The target is the molybdopterin synthase sulfur carrier subunit from Caldisericum exile.

Target sequence: MIKVLFFGEVKRILNKDFIEFDFTGSLSALKNELANTFPEVASVLNTCAFAVNKEYKTLNYELKGNEEVAIIPPVGGG

Starting nanobody, numbered sequentially along the chain: DVQLQASGGGSVQAGGSLRLSCVASQNISSFSILGWYRQVPGSQRERVALIHNDDPLYAGSVEGRFTISRDNAKNSIYLQMNNLKPEDSAVYYCRAGSYNAYWGQGTQVTVSS

Predicted starting complex, target first:
């Protein structure tokens, strides 16, 4: 079970701080599953950075389970 | 392999109500995400409502009018739709699961003015 944290525009659109996902695979695959679950943020997700346990990772990163993933949209200063 | 059977669609006049049902072939208490989505031909699929660990989450366009619920004893997910509008017309699909989710076959809702 991984915990996915939402910030900025993603958090605003979803009106939700986090969701718990029973997921295994890469961050790229997680992004795709999030887009399927929440189609309303699919395009915004393409602009987001992903951090695993507070460290930015590339989309090729393989999740190990019980990790915390932050979905961080670009922000203009704030 | 989980099979979902959606039902309860139909035609109603604006302001009317419908209750959608989705029966699962196995116990739904094992799924952390249960939901309803809708799609109009030629458009992207839209999330209507989901339940995440008993916490319902609605699209803004349906909040206050629609209620998602589940009955674990009947392996069923429901969508109560009140004060229906023509823009609610779509095929409605139920969903169970978060990774490799299972989908119902759809049930048509048509709202006439």
């Amino acid at each position: 079970m991984i915990k996915v944290l939402f910030f900025g525009e993603v958090k605003r659109i979803l009106n939700k701080d986090f969701i718990e996902f029973d997921f295994t695979g890469s961050l790229s695959a997680l992004k795709n599953e999030l887009a399927n679950t929440f189609p309303e943020v699919a395009s915004v997700l393409n602009t987001c950075a992903f951090a695993v346990n507070k460290e930015y990772k590339t989309l090729n990163y393989e999740l190990k389970g019980n990790e915390e993933v932050a979905i961080i949209p670009p922000v203009g200063g704030g | 392999d989980v099979q979902l059977q959606a039902s309860g669609g139909g035609s109603v006049q604006a302001g009317g109500s419908l209750r959608l049902s989705c029966v699962a072939s196995q116990n739904i208490s094992s799924f952390s995400i249960l939901g309803w989505y809708r799609q109009v031909p030629g458009s992207q699929r839209e999330r209507v409502a989901l339940i995440h660990n008993d916490d319902p989450l609605y699209a803004g366009s349906v909040e206050g009018r629609f209620t998602i619920s589940r009955d674990n004893a009947k392996n069923s997910i429901y969508l109560q739709m009140n004060n229906l509008k023509p823009e609610d017309s779509a095929v409605y699909y139920c969903r169970a699961g978060s990774y490799n989710a299972y989908w119902g076959q759809g049930t048509q809702v048509t709202v006439s003015s």

Every structure and effect described here comes from comparing computed models, and none has been measured.

## Mutant 1: D55V/N100L

D55V/N100L is predicted to behave as a poorer binder than the starting nanobody, which remains the parent sequence. In CDR2, D55 forms a salt bridge with target K16, which the uncharged valine only grazes. In CDR3, N100 brushes target E33, while leucine finds no stable partner. The lost charge pair is the likelier cause.

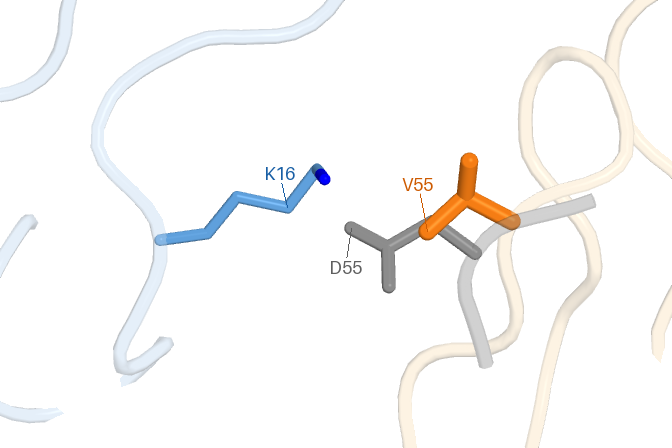
D55V beside target K16, with the old side chain in gray, the new one in orange and the target in blue. Here and below, any dashes link polar atoms that lie close in one sampled model; the discussion ignores those that don't recur across predictions.

## Mutant 2: S98L/Y99F

The modelled affinity of S98L/Y99F is lower than that of the parent sequence. Both CDR3 mutations remove a hydroxyl. L98 still lies against target F21 but lacks serine's hydrogen bond to the target D22 backbone, and F99 keeps target E33 but loses F23. Other contacts go too, including the bond from binder N53 to target E20, suggesting a wider shift in fit.

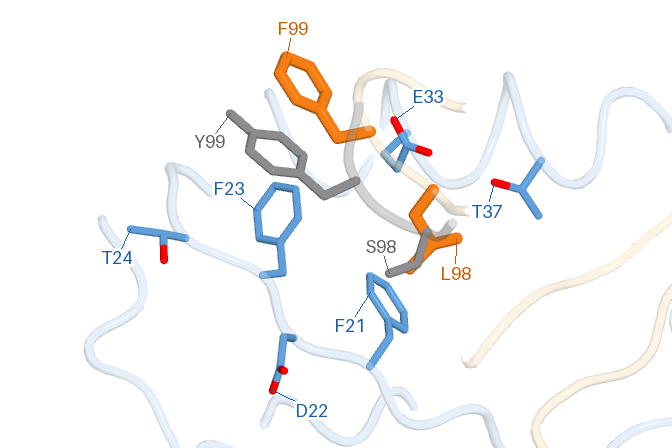
S98L/Y99F with target F21, D22, F23 and E33.

## Mutant 3: S32A/I33V/R95F

For S32A/I33V/R95F, predicted binding is far weaker than for the parent sequence. No reliable binding arrangement emerges, so only the old contacts offer clues. In CDR1, S32 skims target E20 and I33 rests on target I19 and F21. In CDR3, R95 hydrogen-bonds to target T37 and the N36 backbone, which a phenylalanine side chain cannot do.

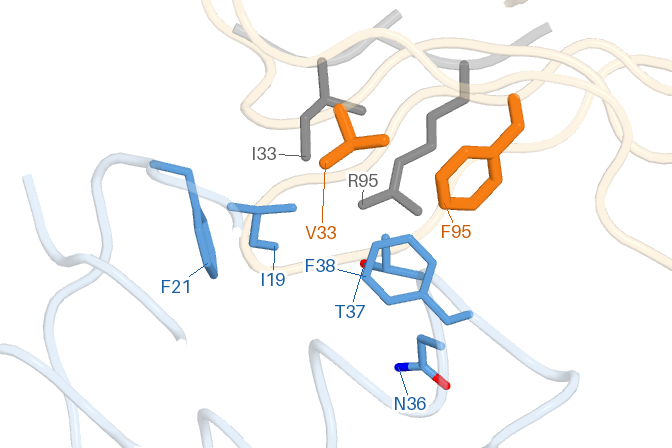
I33V/R95F with target I19, F21, N36 and T37.

## Mutant 4: S32T/L50I/N53R

S32T/L50I/N53R is predicted to be an improved binder and becomes the parent sequence. In CDR2, the hydrogen bond from N53 to target E20 becomes a salt bridge with arginine. I50 sits against target F38 as leucine did, and T32 only brushes target M1 and E20. The new charge pair plausibly helps, although the three mutations are not tested separately.

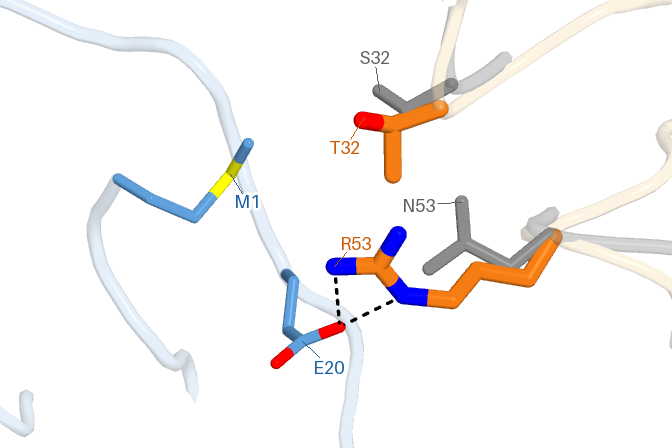
S32T/N53R with target M1 and E20.

## Mutant 5: H52R/R95K/Y99V

Compared with the parent sequence, H52R/R95K/Y99V has much lower computed affinity. Its placement on the target is uncertain. In the parent sequence, H52 in CDR2 nestles against target K16, I19 and E20, R95 now pairs with target E33 while bonding to T37, and Y99 covers target F23 and E33. Arginine at 52 might crowd the site or repel the target lysine.

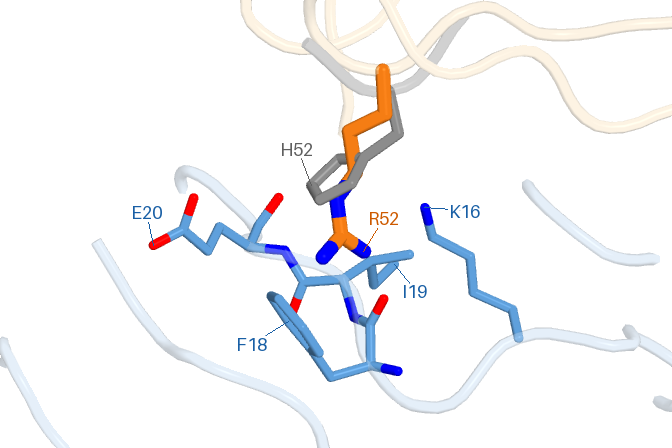
H52R laid onto the parent sequence's pose, with target K16, I19 and E20.

## Mutant 6: I33L/L57Y/Y99A

With I33L/L57Y/Y99A, binding is expected to be far weaker than that of the parent sequence. Beforehand, I33 contacts target F21, L57 in CDR2 contacts target K16, and Y99 contacts target F23 and E33. Alanine offers little surface and tyrosine at 57 needs more room, but without a dependable model of the complex these are guesses.

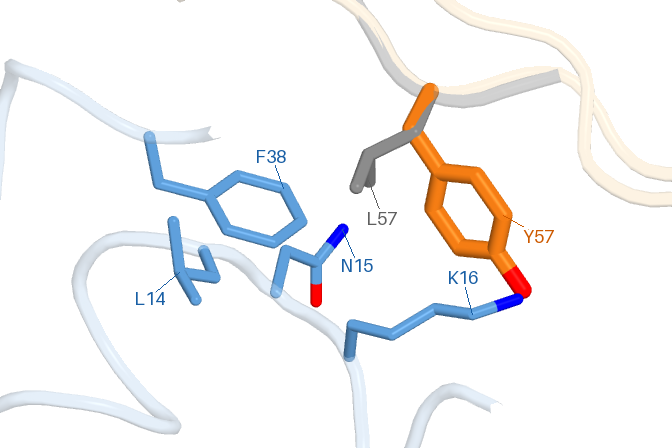
L57Y laid onto the parent sequence's pose, with target L14, N15, K16 and F38.

## Mutant 7: R53F/S98Y/Y99L

R53F/S98Y/Y99L is modelled as a severely compromised binder next to the parent sequence. F53 trades the salt bridge with target E20 for contact with target M1, and L99 hardly reaches target F23 and E33. Y98 keeps the bond to the target D22 backbone but leans on target E33 instead of F21. The new packing apparently cannot repay these losses.

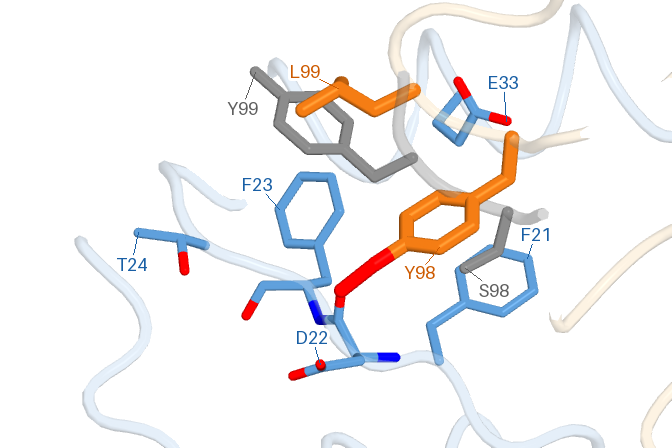
S98Y/Y99L with target F21, D22, F23 and E33.

## Mutant 8: I33S/Y99I

The predicted affinity of I33S/Y99I falls far below that of the parent sequence. Small, polar S33 gives up the hydrophobic contact with target F21 and just skims target T37. I99 leaves target F23 and E33 for a glancing contact with N36. The salt bridge from binder D55 to target K16 also disappears, so the whole nanobody may sit differently.

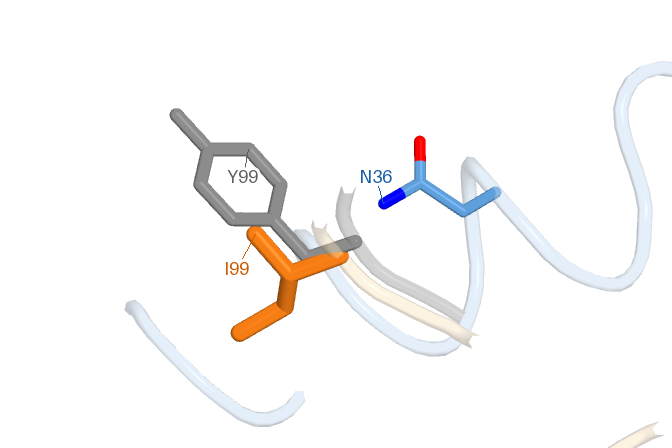
Y99I near target N36, with the old binder laid onto the new pose.

## Mutant 9: D55Y/R95P

For D55Y/R95P, computed binding is far weaker than for the parent sequence. The mutant has no trustworthy pose, but it removes the charges that pair D55 with target K16 and R95 with target E33. Proline also restricts the backbone and could distort the base of CDR3.

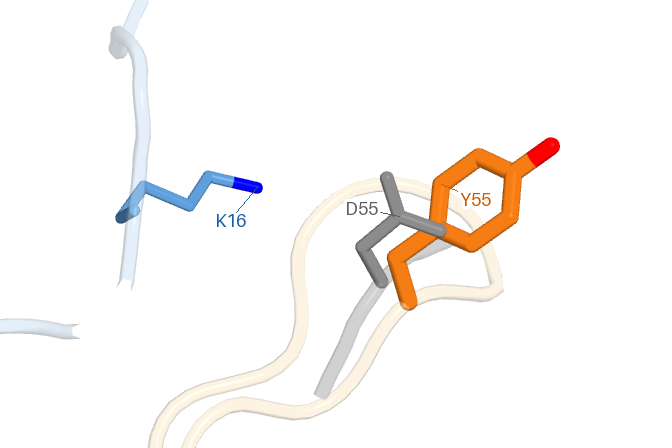
D55Y laid onto the parent sequence's pose, beside target K16.

## Mutant 10: L57I/R95G

L57I/R95G is predicted to behave as a much poorer binder than the parent sequence. Its contacts cannot be assigned reliably. L57I reshapes a side chain lying against target K16, while R95G deletes the one that bonds to target E33 and T37. Chemically, the glycine is the stronger suspect.

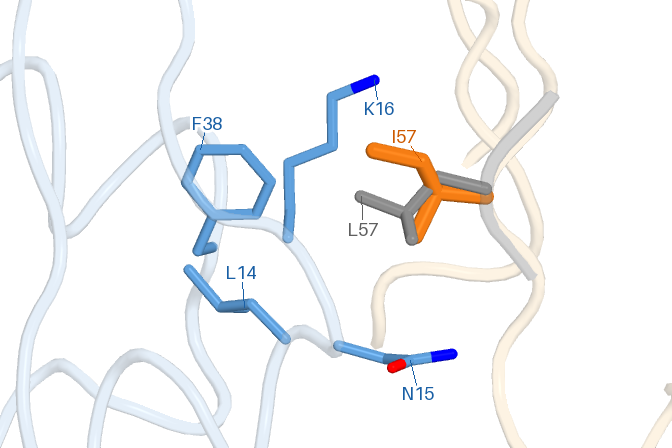
L57I with target L14, N15, K16 and F38.

## Mutant 11: I50L/Y99N

The modelled affinity of I50L/Y99N is higher than that of the parent sequence, and both mutations carry forward. Position 50 returns to leucine, still against target F38. N99 gives up tyrosine's packing against target E33, but keeps target F23 and adds a hydrogen bond to T24. A compact amide may suit this partly polar spot, though the leucine could also contribute.

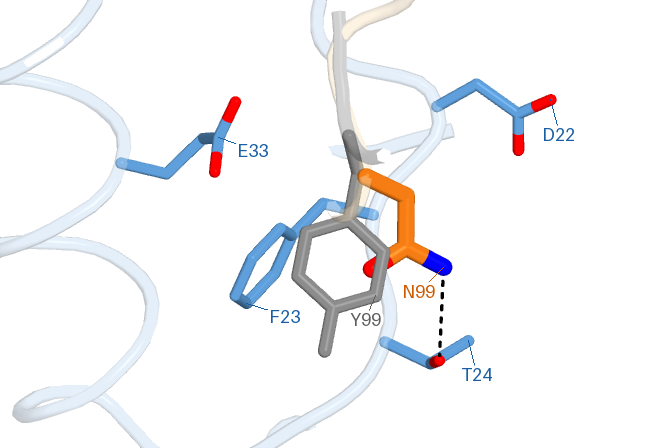
Y99N with target D22, F23, T24 and E33.

## Mutant 12: I33L/G97Y

With I33L/G97Y, predicted binding is on par with that of the parent sequence, which is retained. L33 keeps target F21 but loses I19. In CDR3, G97 has no lasting contact, whereas tyrosine reaches target F21 and E33 and bonds to the D22 backbone. However, binder S98 loses its hold on target F21 and D22, and binder R95 stops packing against target T37, so gains and losses seem to cancel.

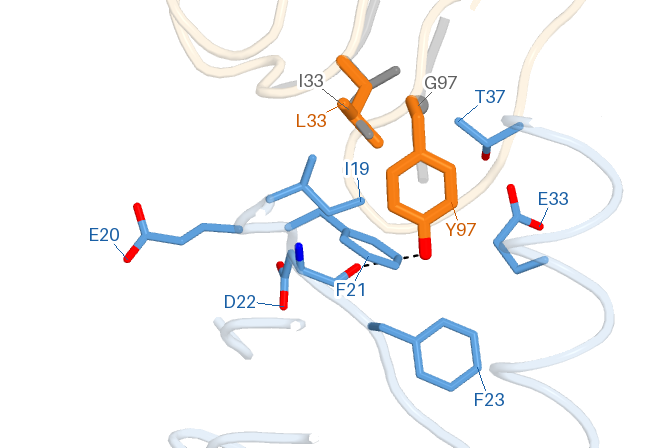
I33L/G97Y with target I19, F21, D22 and E33.

## Mutant 13: I33L/H52A

I33L/H52A is computed to be an improved binder and becomes the parent sequence. L33 again keeps target F21 and drops I19. A52 touches only target I19, giving up histidine's contacts with K16 and E20, including a hydrogen bond to the E20 backbone.

The gain appears elsewhere: binder T32 now lies against target F21 and D22 and bonds to the D22 backbone. Removing the bulky ring may let CDR1 settle closer, though H52A is never tested alone. That seems to outweigh binder R95 losing its packing against target T37 and binder N99 losing a bond to target T24.

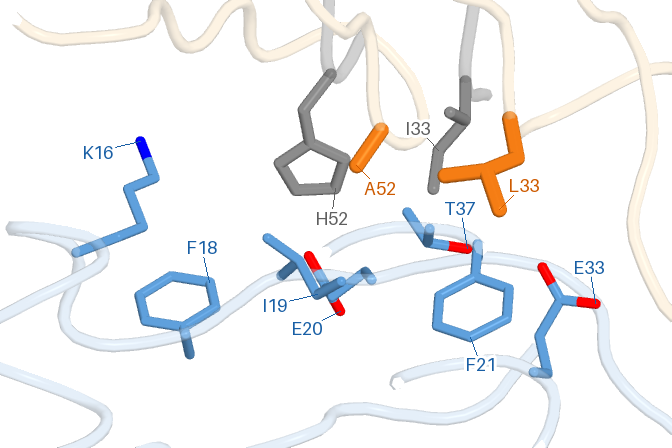
I33L/H52A with target K16, I19, E20 and F21.

## Mutant 14: T32I/R53Y/G97L

Compared with the parent sequence, T32I/R53Y/G97L has far lower predicted affinity. No convincing complex is obtained. The mutations remove the threonine that bonds to the target D22 backbone and the charge that pairs with target E20, and they add bulk where G97 skims target E33. Any of these could matter.

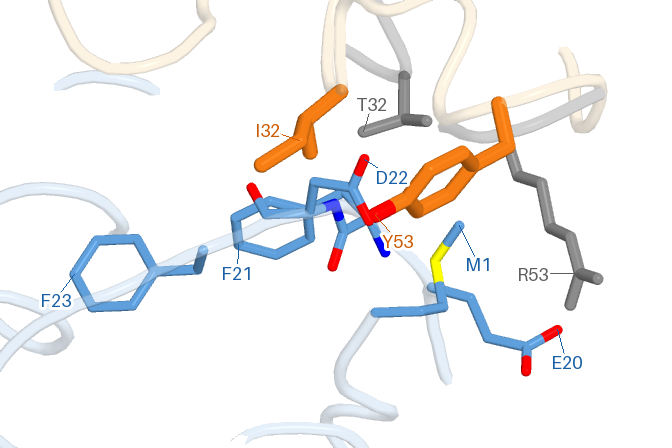
T32I/R53Y laid onto the parent sequence's pose, with target M1, E20, F21 and D22.

## Mutant 15: S30F/D55L/S98N

For S30F/D55L/S98N, modelled binding is much weaker than for the parent sequence. Position 30 in CDR1 only grazes target D22 with either residue. L55 loses the salt bridge to target K16, and N98 rests against target D22 without serine's bond to that backbone or its contact with target F21. Binder N99 gains a bond to target T24 but loses one to E33. The losses at 55 and 98 probably dominate.

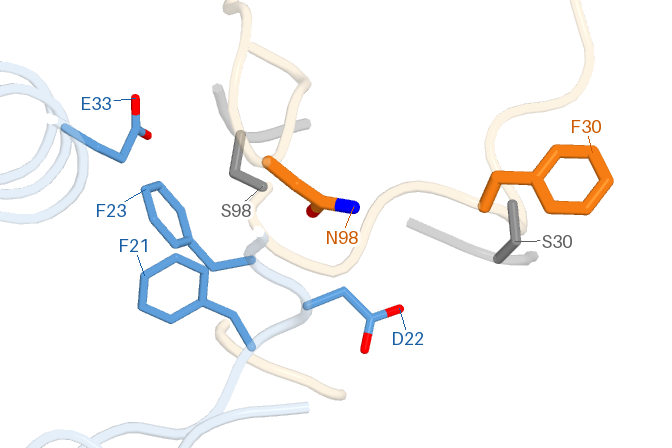
S30F/S98N with target F21, D22, F23 and E33.

## Mutant 16: R53N/R95K

R53N/R95K is predicted to be a badly compromised binder relative to the parent sequence. N53 contacts target I19 and bonds to the E20 backbone, but cannot form the salt bridge. K95 still pairs with target E33 yet loses the bond to T37, suggesting that arginine's branched head supplies more than charge. Binder T32 also slips from target F21 and D22 to the E20 backbone.

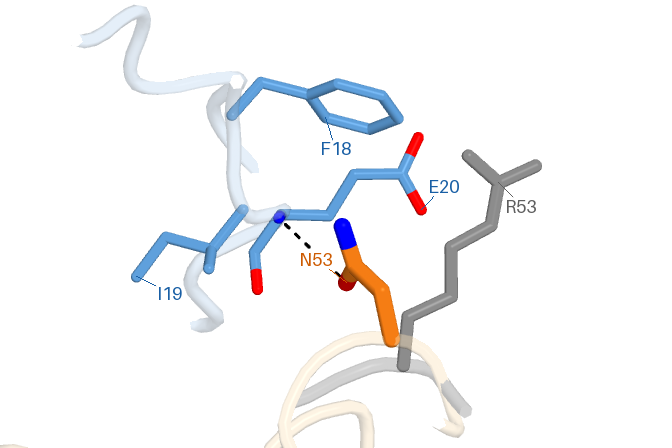
R53N with target F18, I19 and E20, the old binder laid onto the new pose.

## Mutant 17: L33Y/N99S

The computed affinity of L33Y/N99S is far below that of the parent sequence. Y33 keeps target F21 and adds I19 and a bond to the E20 backbone. Meanwhile, binder T32 and R53 lose their bonds to the target backbone, perhaps displaced by the larger ring. S99 retains target F23 but lacks asparagine's hydrogen bonds with target T24 and E33.

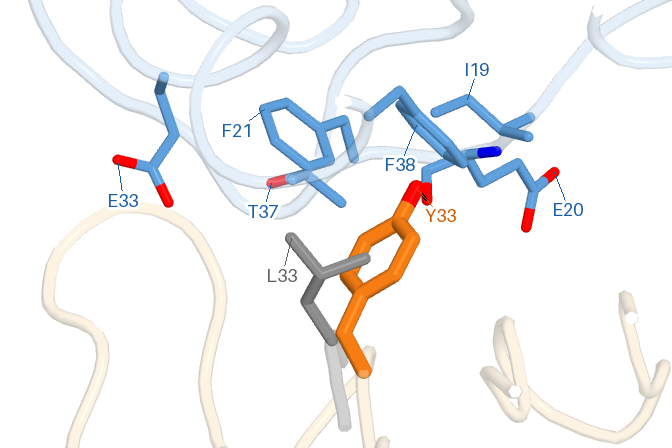
L33Y with target I19, E20 and F21.

## Mutant 18: L33I/R53E

With L33I/R53E, binding is predicted to be far weaker, so the parent sequence stands. Position 33 contacts target F21 either way. E53 touches target I19 and bonds to the E20 backbone, but loses target M1 and the salt bridge. Since isoleucine at 33 is tolerated in earlier parent sequences, placing an acid near target E20 is the likelier problem.

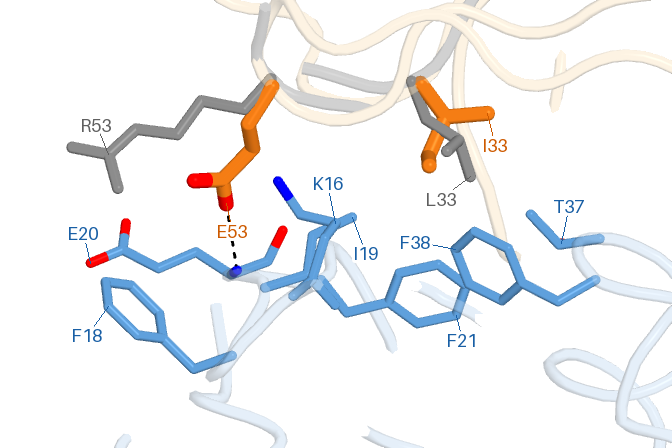
L33I/R53E with target I19, E20 and F21, the old binder laid onto the new pose.

## What the target wants

The best design is mutant 13, which carries S32T/I33L/H52A/N53R/Y99N relative to the start. It has a confidently modelled interface and is predicted to bind far better than the starting nanobody.

Final sequence: DVQLQASGGGSVQAGGSLRLSCVASQNISSFTLLGWYRQVPGSQRERVALIARDDPLYAGSVEGRFTISRDNAKNSIYLQMNNLKPEDSAVYYCRAGSNNAYWGQGTQVTVSS

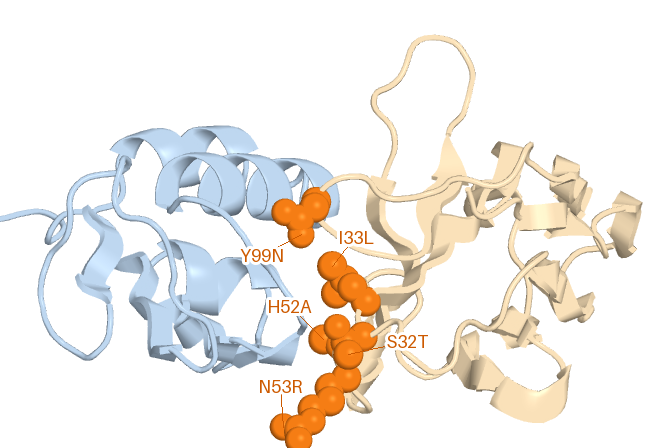
The final complex, with the target in pale blue, the binder in pale orange and the side chains that differ from the start as orange spheres.

The predictions favor matched charges around a hydrophobic patch. Binder R53, D55 and R95 pair with target E20, K16 and E33, respectively. Modest aliphatic side chains at binder positions 33, 50, 52 and 57 cover target I19, F21 and F38. Two framework residues also take part, though neither is varied: R47 pairs with target E40, and Y37 lies against target T37 and P39.

Along the target loop from D22 to T24, the models prefer small polar residues that can hydrogen-bond to the backbone, here binder T32, S98 and N99.

They disfavor giving up arginine at binder position 53 or 95, replacing D55 with an uncharged residue, and putting purely hydrophobic side chains at 98 or 99. Tyrosine at 33 or 97 also deserves caution, since its new contacts come with losses nearby. Because every mutant combines mutations, these preferences are inferences from recurring patterns.